Nanobody mutations at an interface with the copper chaperone CopZ

The target is the bacterial copper chaperone CopZ: MAITEETLKVRGMSCNHCKMAVEKALKNLPGVSGAEVDLAAATVKVTYDPGSTDREKITGAIDRAGYAVVE

The starting nanobody, numbered sequentially along its chain, is: EVQLLESGGGLVQPGGSLRLSCAASGRTDSIVVMGWFRQAPGKGREFVATISYLGYSIYYGDSVKGRFTISRDNSKNTAYLQMNSLRAEDTAVYYCAAAHRLSDYPYDESAYNYWGQGTQVTVSS

Structures and outcomes alike are computed rather than measured, with each effect judged by comparing predicted interfaces.

The first variant, D29L in CDR1, is predicted to be harmful, so the starting sequence remains the working design. Binder Asp29 hydrogen bonds through its backbone to Arg11, in a loop of the target. Leu29 keeps that bond and also packs against Arg11, as binder Tyr53 now does. These added contacts do not explain the loss, though removing a negative charge near the arginine may play a part.

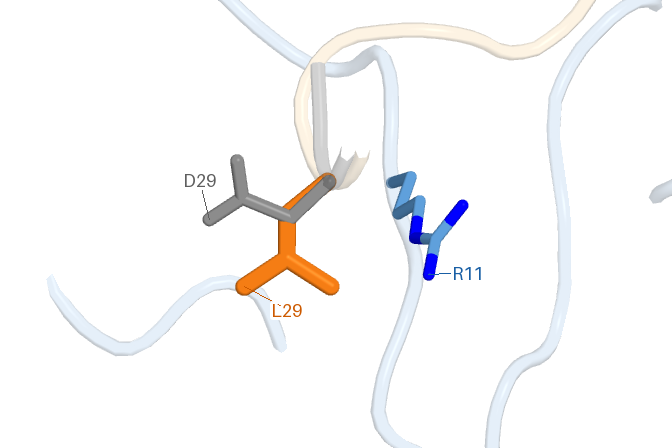
D29L beside target Arg11, with the old side chain in gray, the new one in orange and the target in blue. Here and below, any dashes link polar atoms that lie close in one sampled model; only those that persist from model to model count as bonds in the text.

With S52Y in CDR2, predicted affinity decreases sharply. Binder Ser52 forms a hydrogen bond with Asp63 on a target helix, whereas the tyrosine variant cannot be placed reliably on the target. Tyrosine also has a hydroxyl, but carries it at the end of a large ring that probably does not fit where serine does.

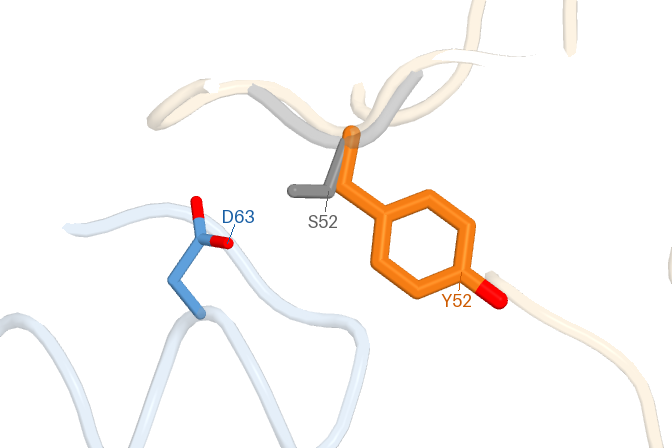
S52Y laid onto the earlier design's pose, with target Asp63.

Y53I, at the next CDR2 position, is predicted to bind much more weakly. Binder Tyr53 rests against the target loop residues Ala68 and Val70, and with isoleucine the binding arrangement becomes uncertain. Hydrophobic character alone seems insufficient here, perhaps because a short, branched side chain lacks the reach and flat face of a ring.

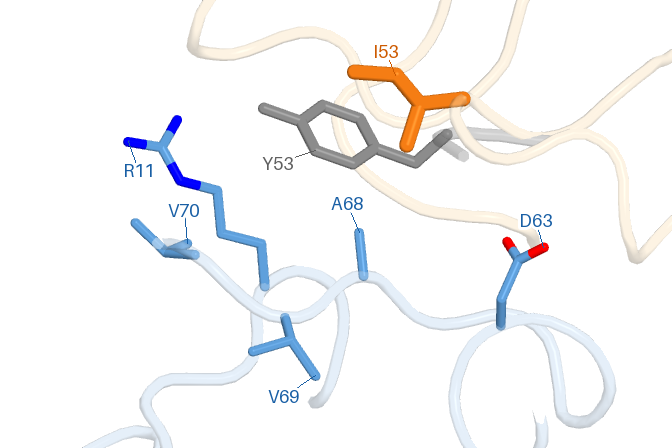
Y53I with target Arg11, Asp63, Ala68, Val69 and Val70.

The CDR2 mutation S57Y is predicted to be harmful. Binder Ser57 only grazes target Asp63 and Arg64, and the much larger tyrosine engages them no further. Nearby, binder Gly55 gains a backbone hydrogen bond to Asp63, so the contacts offer no clear reason for the decline.

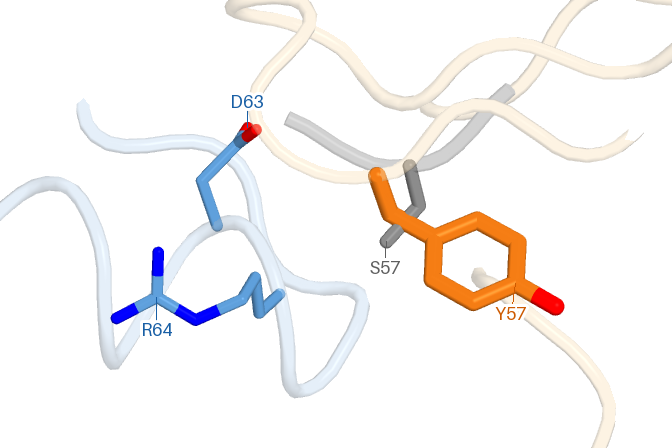
S57Y next to target Asp63 and Arg64.

Combining L54G in CDR2 with L102Y in CDR3 greatly decreases predicted affinity. In the working design, Leu54 lies against target Thr59 and Asp63 and bonds to Asp63 through its backbone. Binder Leu102 sits on target Gly66, and their backbones share a hydrogen bond. The variant has no dependable modelled position. Glycine could remove packing and loosen CDR2, and tyrosine could disturb the backbone pairing, but the two effects cannot be separated.

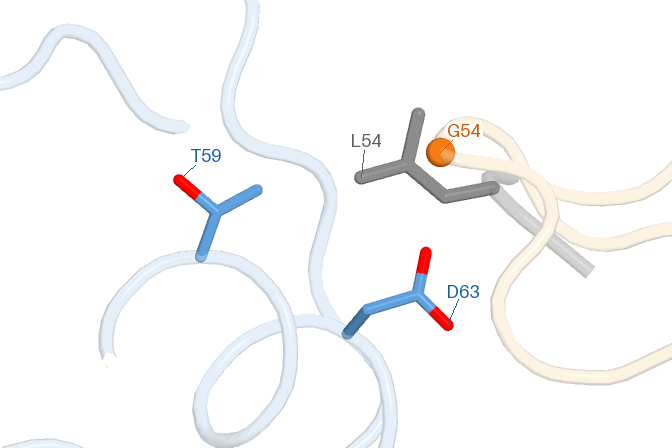
L54G with target Thr59 and Asp63.

The CDR2 pair Y56H and S57N is predicted to be very harmful. Binder Tyr56 covers Gly60 and Asp63 on the target helix and makes a backbone hydrogen bond to Asp63, while Ser57 lies at the margin. With both replaced, it is unclear how the nanobody would sit. A helical glycine leaves an open patch for a broad ring, which the smaller, more polar histidine may cover poorly, although either mutation could be responsible.

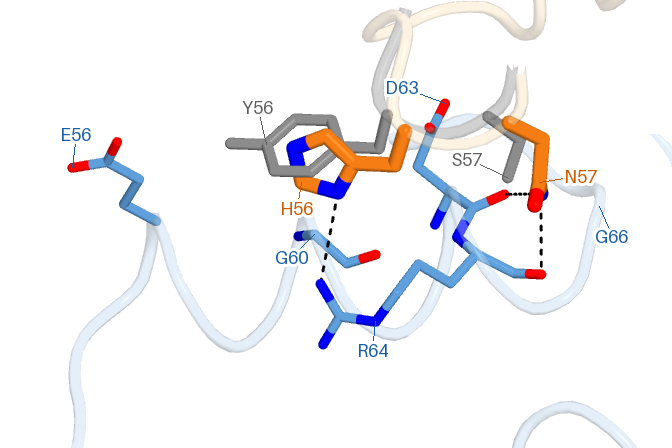
Y56H and S57N with target Glu56, Gly60, Asp63, Arg64 and Gly66.

On its own, S57N is predicted to bind more weakly than the working design, which is still the starting sequence. Asn57 turns serine's glancing contact into hydrogen bonds with the backbone of target Asp63 and Arg64. Those bonds may fail to repay the cost of fitting a larger polar group and stripping away its water. The loss is smaller than for the preceding pair, suggesting that Y56H adds to the damage there.

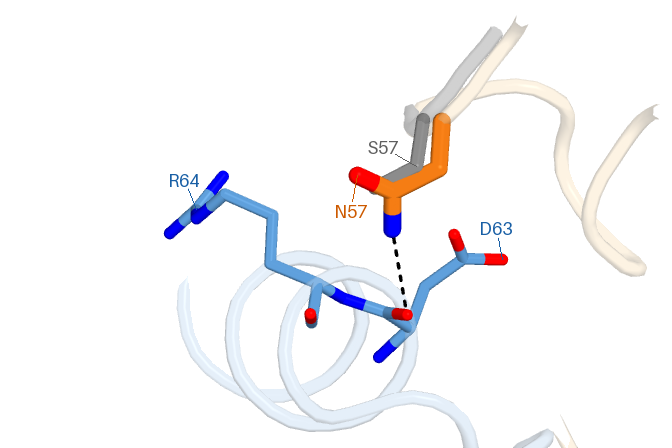
S57N beside target Asp63 and Arg64.

Combining S30E in CDR1 with Y53W in CDR2 increases predicted affinity, and both mutations enter the working design. Binder Glu30, like the serine before it, only brushes target Arg11, though its negative charge could attract the arginine from a distance. Trp53 keeps tyrosine's packing against target Ala68 and Val70 and extends to Arg11. It also hydrogen bonds to the backbone of target Val69 and, through its own backbone, to Asp63. The visible changes centre on position 53, but this variant cannot show which mutation supplies the gain.

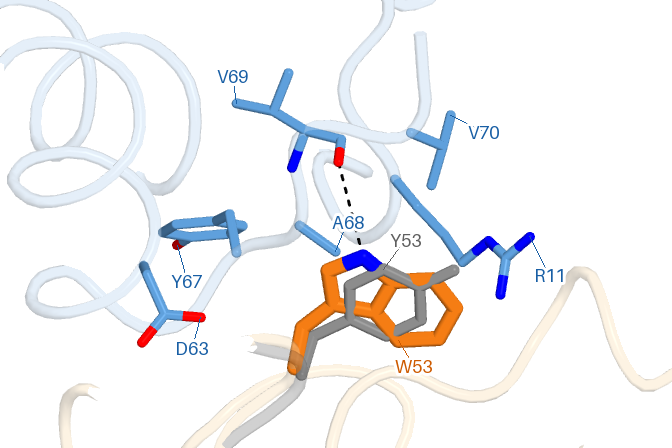
Y53W with target Arg11, Asp63, Tyr67, Ala68, Val69 and Val70.

In CDR3, R101W is predicted to be very harmful. Binder Arg101 hydrogen bonds to target Ser14 and the backbone of Gly12, while lying against Cys18 and Tyr67. Tryptophan retains only the Tyr67 contact. This site appears to suit a long, flexible side chain whose tip donates hydrogen bonds, a role that a rigid indole fills poorly.

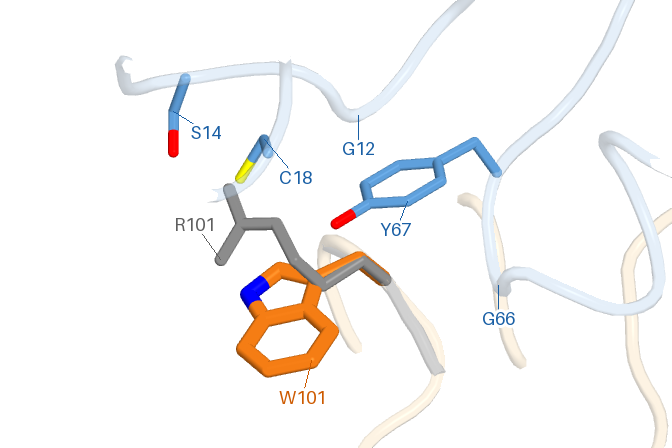
R101W with target Gly12, Ser14, Cys18, Gly66 and Tyr67.

A variant carrying L54F and L102Y is predicted to bind far more weakly. The binder's leucines normally meet target Thr59 and Asp63 from position 54 and Gly66 from position 102, but the aromatic pair yields no trustworthy arrangement to compare. L102Y is common to this variant and the earlier L54G pair, which casts suspicion on it without isolating it.

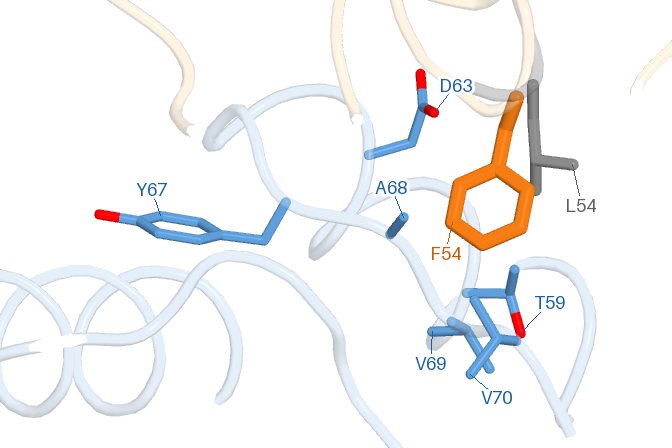
L54F laid onto the earlier design's pose, with target Thr59, Asp63 and Tyr67 through Val70.

The single mutation L54Y is predicted to be helpful and joins S30E and Y53W in the working design. Tyr54 preserves leucine's packing against target Thr59 and Asp63 and the backbone bond to Asp63. It also reaches target Val69, packing against it and hydrogen bonding to its backbone, while binder Trp53 gives up its own bond there. The likely advantage is that a ring tipped with a hydroxyl can span from the target helix to the adjoining loop.

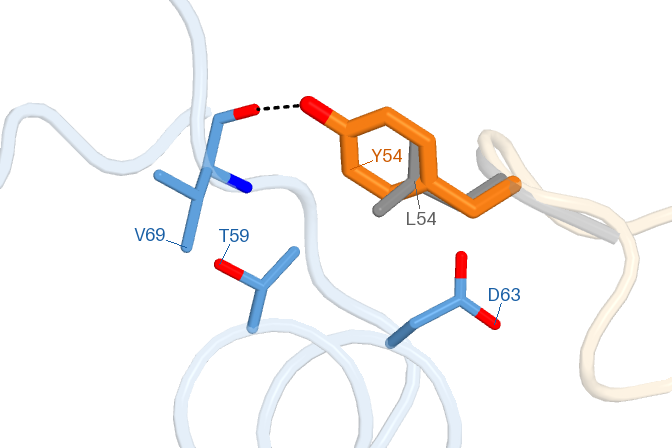
L54Y with target Thr59, Asp63 and Val69.

With L102I in CDR3, predicted affinity decreases steeply. Binder Leu102 packs and pairs backbones with target Gly66, but the isoleucine variant has no well-defined placement. The two side chains are the same size, so shape is the probable cause: isoleucine branches next to the backbone and may hinder its close approach. A strict shape requirement would also fit both variants containing L102Y.

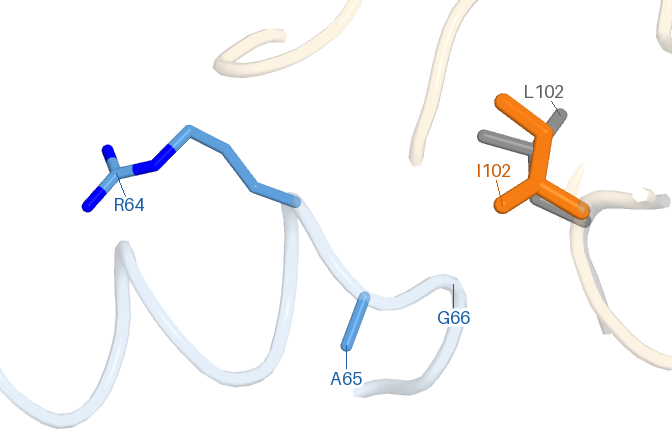
L102I near target Arg64, Ala65 and Gly66.

Together, E30R in CDR1 and R101W in CDR3 are predicted to be strongly harmful. Binder Glu30 lies just within reach of target Arg11, whereas Arg30 makes no lasting contact, possibly because like charges repel. Trp101 again keeps target Tyr67 but loses Gly12, Ser14 and Cys18. Since R101W alone already causes a large predicted loss, the effect of E30R remains unknown.

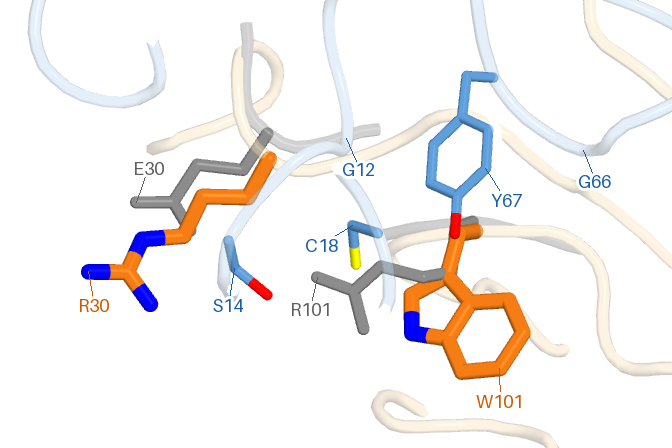
The R101W and E30R variant, with target Gly12, Ser14, Cys18, Gly66 and Tyr67.

D29Y in CDR1 is predicted to be harmless but brings no clear gain, and the working design keeps Asp29. Tyr29 makes the same backbone hydrogen bond to target Arg11, an interaction that needs no particular side chain. Tyrosine is uncharged too, so loss of charge alone cannot account for the earlier D29L result.

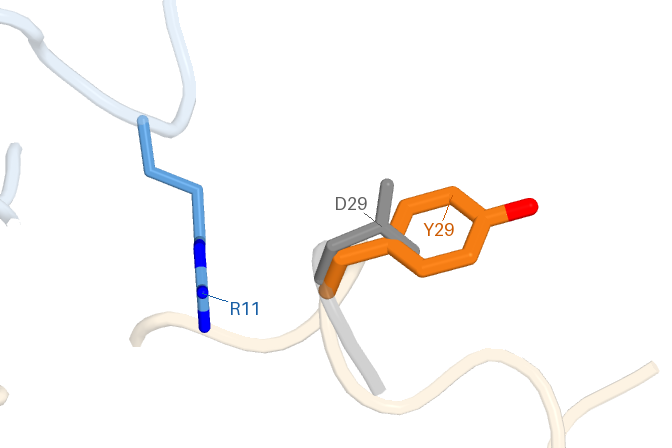
D29Y beside target Arg11.

The CDR2 variant S57D is predicted to bind much more weakly. Binder Ser57 sits at the edge of target Asp63 and Arg64, and with aspartate the modelled complex becomes unreliable. Repulsion from Asp63 may explain the severity. Tyrosine and asparagine are also unfavorable here, which suggests a broader preference for a small, neutral residue.

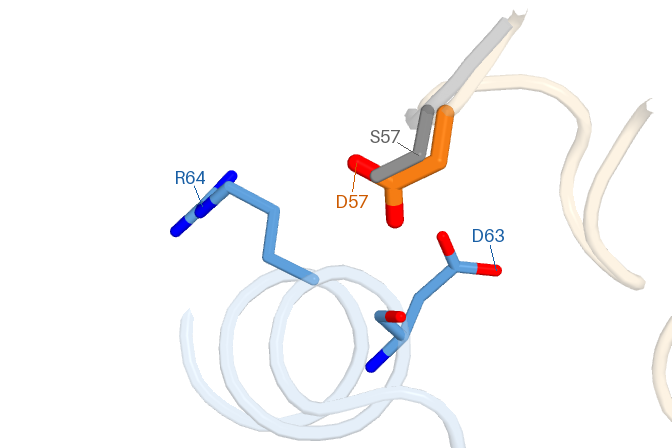
S57D laid onto the earlier design's pose, with target Asp63 and Arg64.

Pairing S52T with G55Q in CDR2 decreases predicted affinity. Thr52 keeps serine's hydrogen bond to target Asp63, and Gln55 has as little contact with Asp63 as glycine does. The losses appear elsewhere: binder Thr28 no longer makes its backbone bond to target Arg11, and binder Trp53 leaves target Val70. Extra bulk from either mutation may shift how the nanobody is seated.

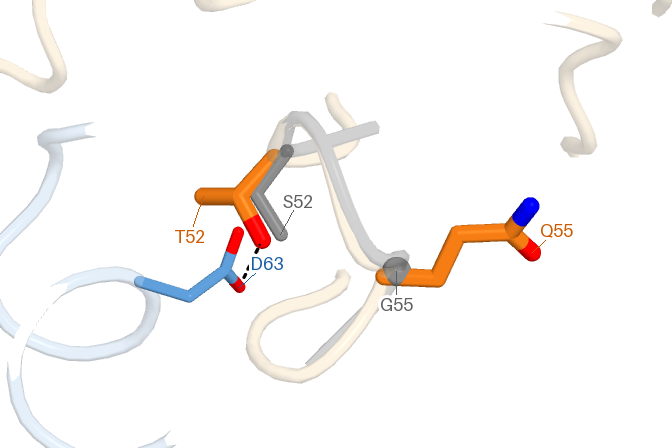
S52T and G55Q around target Asp63.

W53Y, which restores the starting residue in CDR2, is predicted to bind more tightly and is carried forward. Tyr53 retains tryptophan's packing against target Ala68 and Val70 and the backbone bond to Asp63, but gives up the contact with Arg11. The contacts alone do not explain the gain. One possibility is that, with binder Tyr54 now bonding to target Val69, the smaller ring fits better beside it.

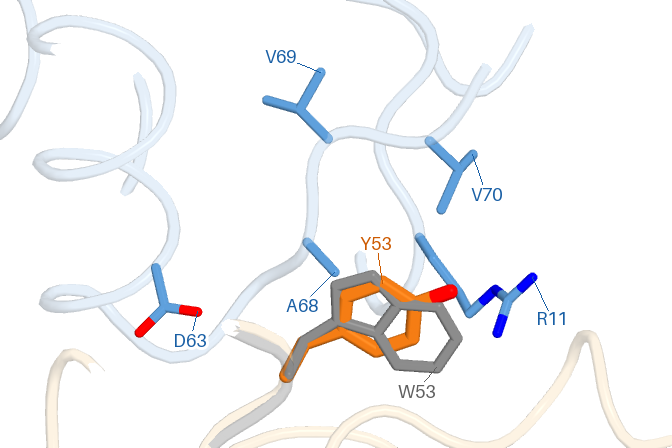
W53Y with target Arg11, Asp63, Ala68, Val69 and Val70.

This last working design is the best overall. It differs from the start only by S30E and L54Y, has a confidently modelled interface and is predicted to bind far more tightly. Its sequence is: EVQLLESGGGLVQPGGSLRLSCAASGRTDEIVVMGWFRQAPGKGREFVATISYYGYSIYYGDSVKGRFTISRDNSKNTAYLQMNSLRAEDTAVYYCAAAHRLSDYPYDESAYNYWGQGTQVTVSS

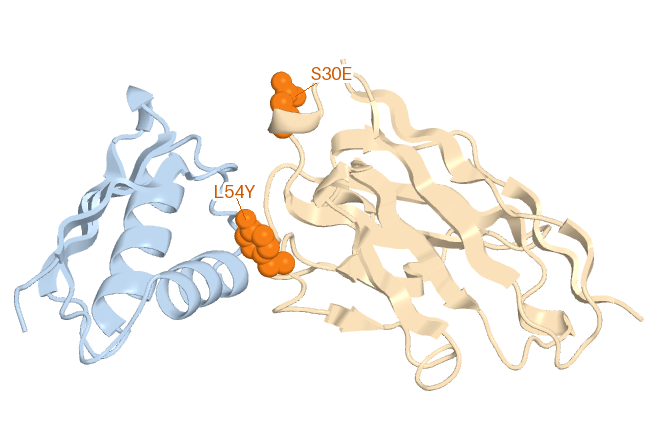
The final complex, with CopZ in pale blue, the nanobody in pale orange and the side chains changed by S30E and L54Y as orange spheres.

The predictions favor a binder whose CDR2 gathers around target Asp63, with a small hydroxyl side chain at position 52 and backbone hydrogen bonds from positions 53, 54 and 56. Tyrosine suits each of those three: Tyr53 covers target Ala68 and Val70, Tyr54 spans from Thr59 to Val69, and Tyr56 lies over Gly60. In CDR3, they favor arginine at 101 to reach target Gly12 and Ser14, and leucine at 102 against Gly66. CDR1 holds target Arg11 through the backbones of residues 28, 29 and 31, while binder Val32 packs against Arg11, Tyr67 and Ala68. Position 29 accepts aspartate or tyrosine, and glutamate at 30 is compatible, though its own contribution is never isolated.

The predictions disfavor leucine at 29, a bulky ring at 52, isoleucine at 53 or 102, tryptophan at 101, and larger or especially acidic replacements for Ser57. Added contacts alone are a poor guide against this target. The clearest predicted gain from a new side chain, Tyr54, keeps that position's hold on the helix while reaching a neighbouring stretch of target backbone.